Nanobody variants against an SCP2 domain-containing protein

The starting nanobody covered a patch of strands and neighboring loops on an SCP2 domain-containing protein from Alphaproteobacteria, a surface mixing aromatic, polar and charged side chains. Every structure and binding effect described here was computed, and none was measured.

Target sequence: MRHHLDSAEENLLIWDIRRNLRIENFPMNEAVLQIHITDAPKKTSNWWFVFNGKERPDVGYLDPSLDVDLYIETNLSSLTKVWLGEGSHTSEAEANSFQLEGSQKLIETFESWFGSSKFASIPKLAIAS

Starting nanobody, the first parent sequence: QVQLVESGGGLVQAGGSLRLSCGASGTDDFFRIMGWYRQASGKQRELVASIRVAGKKDYADSVKGRFTISRDNAKNTVYLQMNSLKPEDTAVYYCKASGTRNDEEYDYWGQGTQVTVSS

Numbering ran sequentially along each chain, without an antibody scheme. All replacements were in the nanobody's binding loops, CDR1 to CDR3.

1. The first variant was p.Ala54Leu, in CDR2, where alanine only grazed target Val68 to Tyr71, Glu101 and Gly102. Computed binding went down sharply, and no reliable pose emerged. Leucine may have been too bulky for a position so near the target surface.

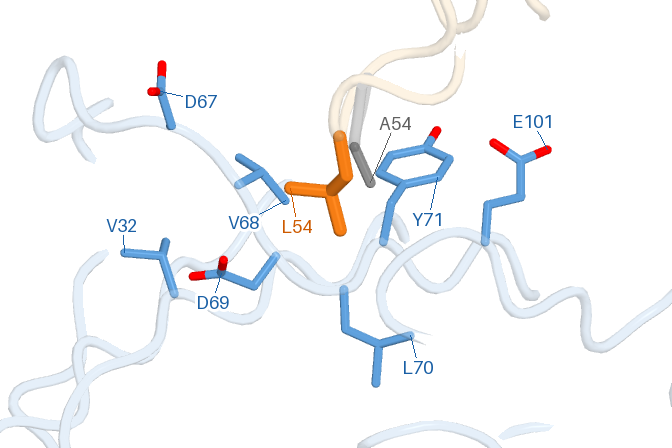
p.Ala54Leu overlaid on the parent pose near target Val68, Tyr71 and Glu101, with the old side chain gray, the new one orange and target residues blue. In every panel, a dashed line is a polar contact in that particular model; the text goes by what most predictions agree on, which may be fewer bonds.

2. In CDR1, p.Asp29Ser replaced an acid in slight contact with target Lys42. This variant was a much poorer predicted binder and could not be placed with confidence. Even at such a light contact, the negative charge may have helped attract the lysine.

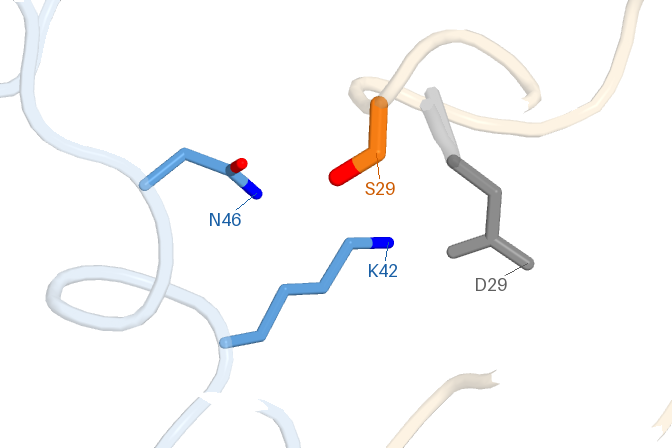
p.Asp29Ser overlaid on the parent pose near target Lys42 and Asn46.

3. This variant combined p.Val53Leu in CDR2 with p.Asn102Arg and p.Asp103Tyr in CDR3. Val53 had rested on target Val68 and Tyr71. Asn102 had hydrogen-bonded to target Thr38 backbone to backbone, while Asp103 bonded to Thr38 and lay near the like-charged Asp39. The set was expected to hurt badly, and its pose was uncertain. Three larger side chains may have crowded the interface.

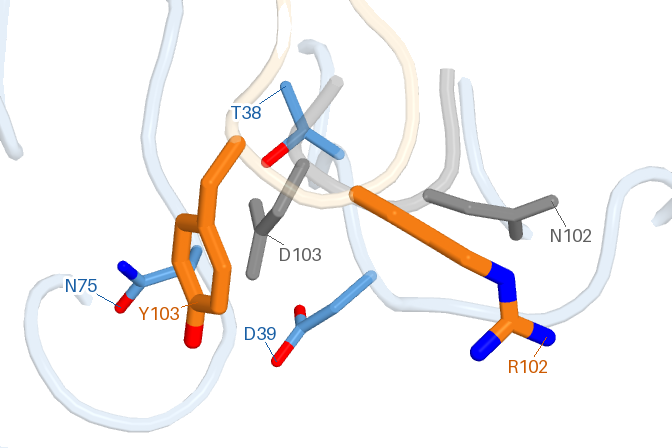
p.Asn102Arg and p.Asp103Tyr overlaid on the parent pose near target Thr38 and Asp39.

4. Serine entered twice, through p.Arg32Ser and p.Ala54Ser. In CDR1, Arg32 had lain against target Tyr71 and formed a salt bridge with Glu73; Ala54 had brushed the area around target Val68. The variant was predicted to bind more weakly, with no dependable pose. Losing the salt bridge was a plausible cause, though the two effects could not be separated.

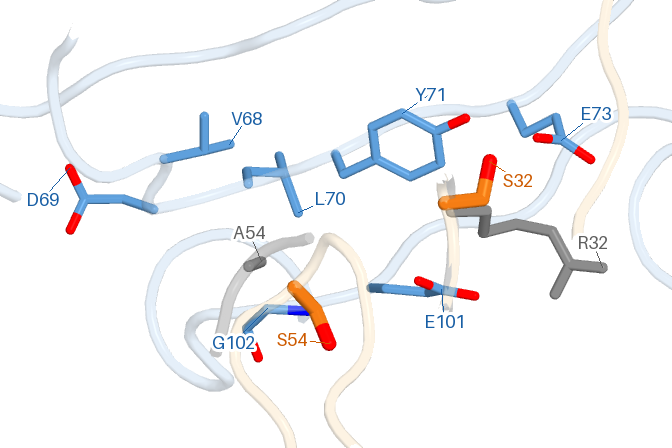
p.Arg32Ser and p.Ala54Ser overlaid on the parent pose near target Val68, Tyr71 and Glu73.

5. The single replacement p.Arg32Pro changed that same partner of target Tyr71 and Glu73. Computed binding fell steeply, and the placement was unreliable. Proline lacks arginine's charge and reach, and may also have distorted the backbone.

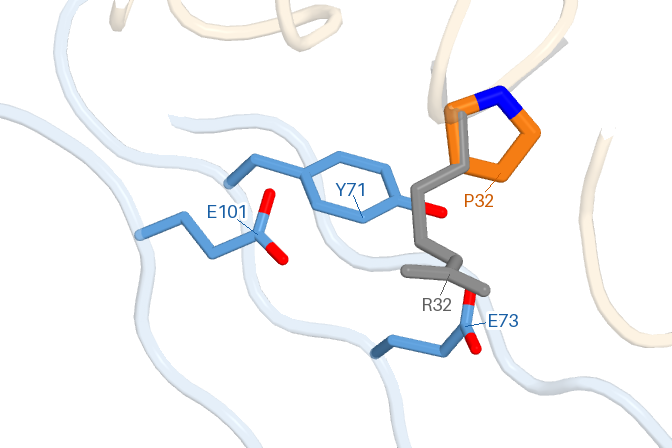
p.Arg32Pro overlaid on the parent pose near target Tyr71, Glu73 and Glu101.

6. Next, p.Asn102Leu and p.Asp103Leu altered the two CDR3 residues hydrogen-bonded to target Thr38. The result was a far poorer predicted binder without a settled pose. Removing the acid near target Asp39 was not enough, perhaps because two leucines disfavored the loop shape needed for those bonds.

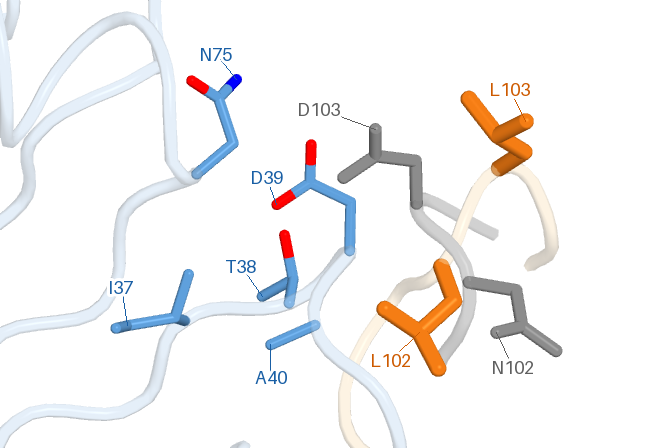
p.Asn102Leu and p.Asp103Leu overlaid on the parent pose near target Thr38, Asp39 and Ala40.

7. One variant carried p.Arg32Lys, p.Val53Ala and p.Asp103Leu. The old residues had contacted target Tyr71 and Glu73, Val68 and Tyr71, and Thr38, respectively. It was predicted to bind much more weakly, and no trustworthy pose was found. Lysine kept the charge but not arginine's flat, hydrogen-bonding head, though either other replacement could have been responsible.

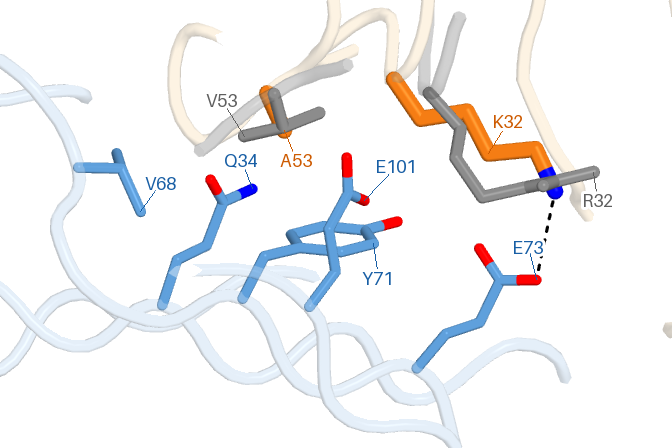
p.Arg32Lys and p.Val53Ala near target Val68, Tyr71 and Glu73.

8. On its own, p.Val53Pro replaced the CDR2 valine that sat against target Val68 and Tyr71. Computed binding went up, and this variant became the parent sequence. Pro53 kept the Tyr71 contact but gave up Val68, while nanobody Arg32 gained packing against target Glu73. The compact ring probably suited the aromatic surface and may have stiffened CDR2 in a useful shape.

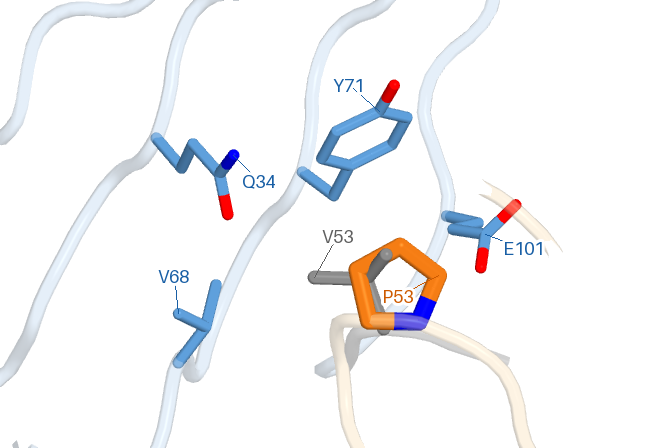
p.Val53Pro near target Val68, Tyr71 and Glu101.

9. The next pair was p.Phe30Leu and p.Asn102Val. In CDR1, Phe30 had packed against target Gln34, Asn46 and Tyr71, and Asn102 had made the backbone bond to target Thr38. Together they were expected to hurt greatly, leaving the pose in doubt. A branched valine may have strained CDR3, but its effect was not isolated.

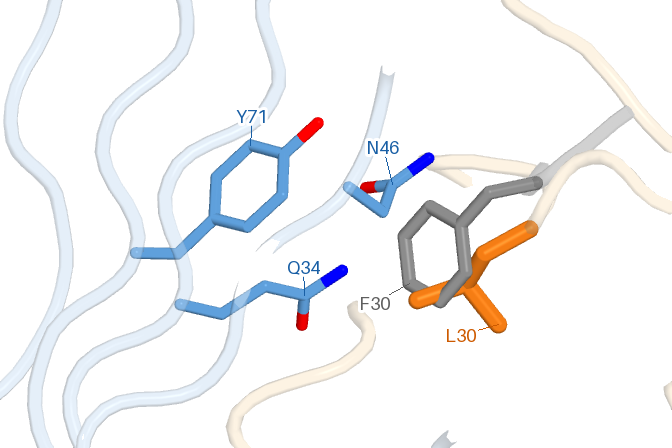
p.Phe30Leu overlaid on the parent pose near target Gln34, Asn46 and Tyr71.

10. Both p.Phe30Met and p.Arg32Lys lay in CDR1. Phe30 had covered target Gln34, Asn46 and Tyr71; Arg32 had touched Tyr71 and now formed salt bridges with both target Glu73 and Glu101. Computed binding dropped a long way, with no credible pose. Lysine may have been less able to span two carboxylates, although methionine could also have contributed.

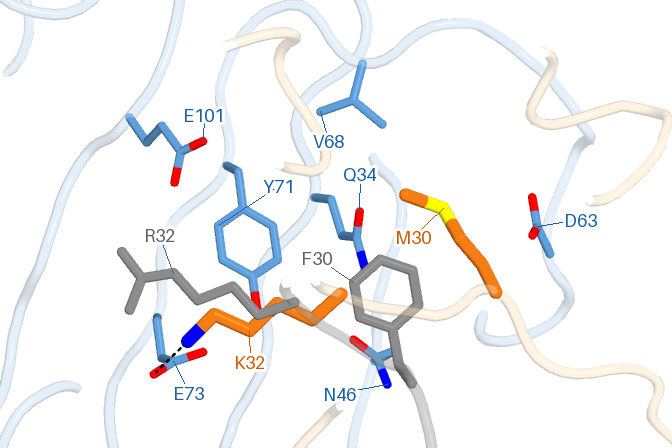
p.Phe30Met and p.Arg32Lys near target Gln34, Tyr71, Glu73 and Glu101.

11. With p.Pro53Tyr, an aromatic residue replaced the proline resting on target Tyr71. This was a much poorer predicted binder, and its position on the target was unresolved. The larger ring probably fitted badly, and any rigidity from proline was lost.

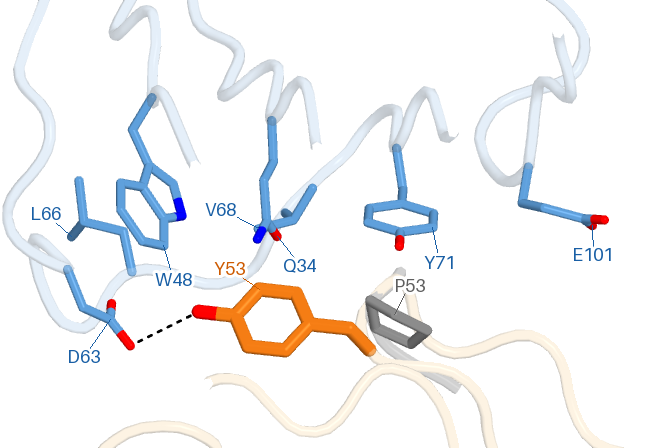
p.Pro53Tyr near target Trp48, Val68 and Tyr71.

12. This variant joined p.Arg32Phe, p.Thr100Leu and p.Asp103Asn. Arg32 had bridged target Glu73 and Glu101. In CDR3, Thr100 had touched target Thr38 and hydrogen-bonded to Glu73, and Asp103 had bonded to Thr38. Predicted binding was far weaker, and no firm pose resulted. Replacing both of these Glu73 partners with hydrophobic residues may have left the acid poorly satisfied.

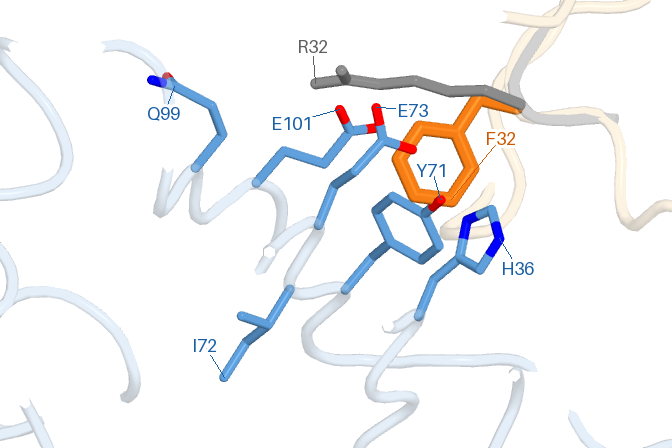
p.Arg32Phe overlaid on the parent pose near target Tyr71, Glu73 and Glu101.

13. The replacement p.Ala54Val enlarged a residue that by now packed against target Val68. Computed binding went down heavily. Val54 reached target Val68, Leu70, Tyr71, Glu101 and Gly102, but nanobody Arg32 lost its packing on target Glu73. As with leucine, extra bulk here probably disturbed the fit, despite the wider contact.

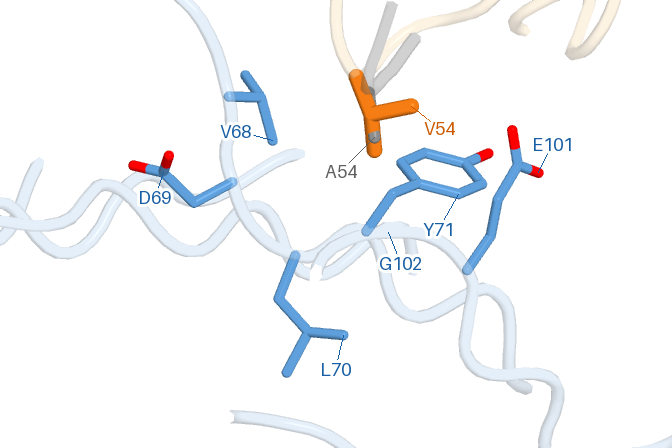
p.Ala54Val near target Val68, Leu70, Tyr71 and Glu101.

14. Here p.Phe30Val, p.Thr100Val and p.Glu104Lys came together. Phe30 had lain on target Gln34, Asn46 and Tyr71, Thr100 had engaged Thr38 and Glu73, and Glu104 in CDR3 had no lasting contact. The variant was predicted to bind more tightly and became the parent sequence. Val30 packed against target Asn46 and Trp48. Val100 kept Thr38, gave up the Glu73 bond and made a backbone hydrogen bond to target His36, while Lys104 stayed clear. Nanobody Asp28 gained a salt bridge with target Lys42, and nanobody Ala54 and Lys56 met target Glu101. Arg32 lost target Tyr71 and Glu101, and Asp103 lost its Thr38 bond. The compact valines may have let the loops reseat, but no single replacement could be credited.

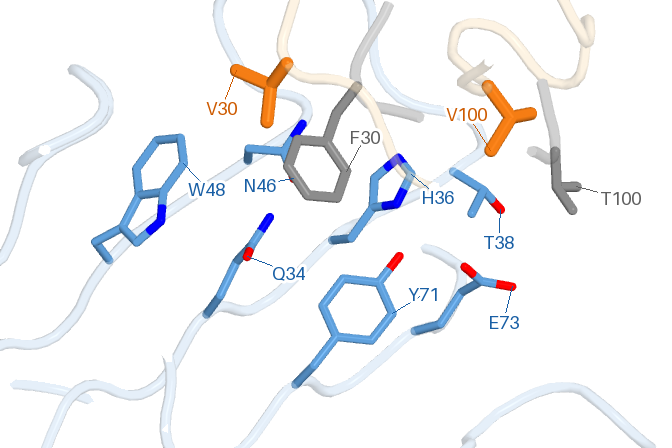
p.Phe30Val and p.Thr100Val near target His36, Thr38, Asn46 and Trp48.

15. Three basic residues changed through p.Arg32His, p.Arg52His and p.Lys56Glu. Arg32 had paired with target Glu73; in CDR2, Arg52 had paired with target Glu101, which Lys56 also touched. The combination was expected to hurt severely and gave no reliable pose. Short, mostly neutral histidines and a new acid probably suited these glutamates poorly.

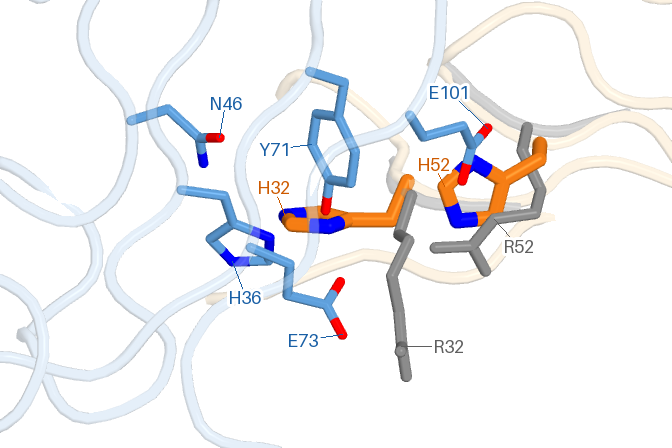
p.Arg32His and p.Arg52His overlaid on the parent pose near target Glu73 and Glu101.

16. Within CDR3, p.Val100Ile, p.Arg101Val and p.Asn102Gly altered consecutive residues. Val100 had contacted target His36 and Thr38, and Arg101 had pressed against the like-charged target Lys42. Asn102 had made backbone bonds to target Thr38 and Ala40 and touched Pro41. Computed binding went far down, and the pose was uncertain. Glycine may have loosened the loop, or isoleucine crowded it.

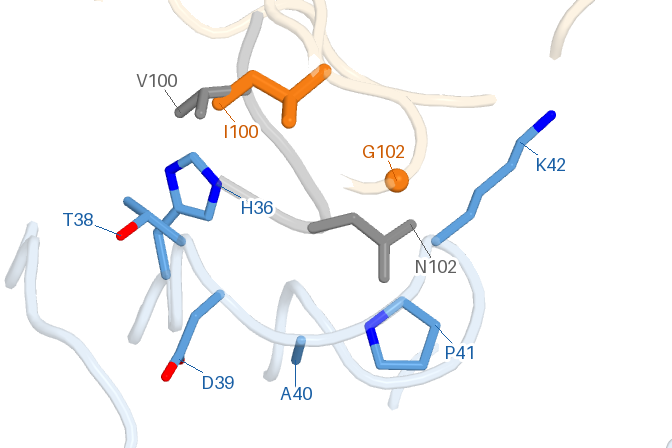
p.Val100Ile and p.Asn102Gly overlaid on the parent pose near target His36, Thr38 and Ala40.

17. This variant paired p.Arg101Val with p.Tyr106Phe, both in CDR3. Arg101 had sat against target Lys42, and Tyr106 had no persistent contact. It was a better predicted binder and was kept. Val101 still packed against target Lys42, Phe106 remained off the interface, and nanobody Ala54 lost its contact with target Glu101. Relief of charge repulsion was the likeliest reason, though Phe106 could have contributed. This also suggested that the preceding variant's loss came from position 100 or 102.

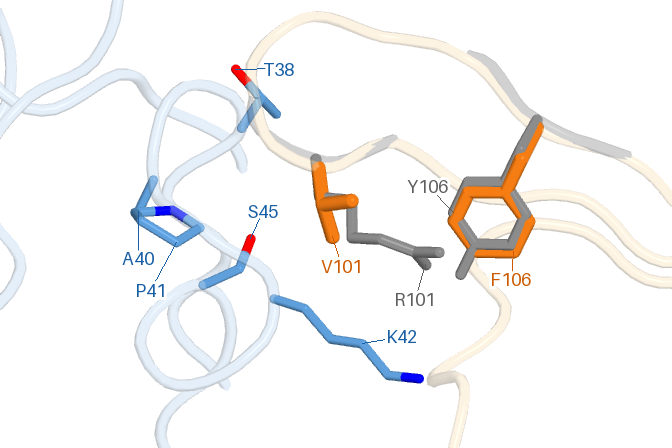
p.Arg101Val and p.Tyr106Phe with target Thr38, Pro41 and Lys42.

That variant was the best overall, carrying p.Phe30Val, p.Val53Pro, p.Thr100Val, p.Arg101Val, p.Glu104Lys and p.Tyr106Phe. It was predicted to bind far more tightly than the starting nanobody, with a confidently modelled interface.

Final sequence: QVQLVESGGGLVQAGGSLRLSCGASGTDDVFRIMGWYRQASGKQRELVASIRPAGKKDYADSVKGRFTISRDNAKNTVYLQMNSLKPEDTAVYYCKASGVVNDKEFDYWGQGTQVTVSS

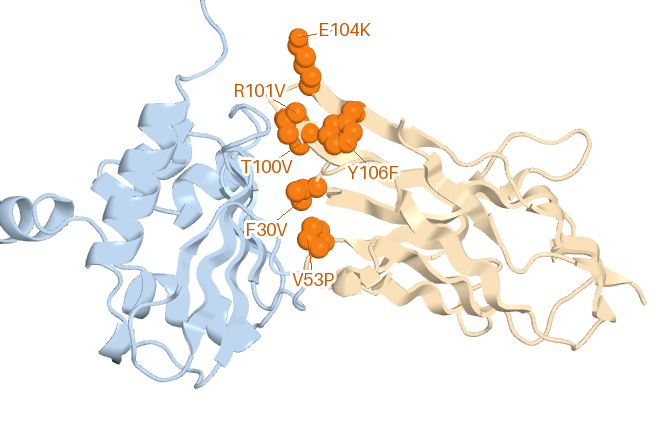
The final complex, with the target pale blue, the nanobody pale orange and side chains that differ from the start as orange spheres.

The predictions favored a binder with complementary charges: arginines at 32 and 52 facing target Glu73 and Glu101, and aspartates at 28 and 29 facing target Lys42, with a neutral valine at 101 beside that lysine. Nonpolar contacts came from compact side chains, with Val30 on target Asn46 and Trp48, Pro53 on Tyr71 and Ala54 on Val68. In CDR3, Val100, Asn102 and Asp103 held target His36, Thr38 and Ala40 through backbone hydrogen bonds, although Asp103 remained near the like-charged target Asp39. The predictions argued against bulk at 53 or 54 and against losing Arg32 or Asp29. Variants that replaced Asn102 or Asp103 also fared poorly, though neither position was changed alone.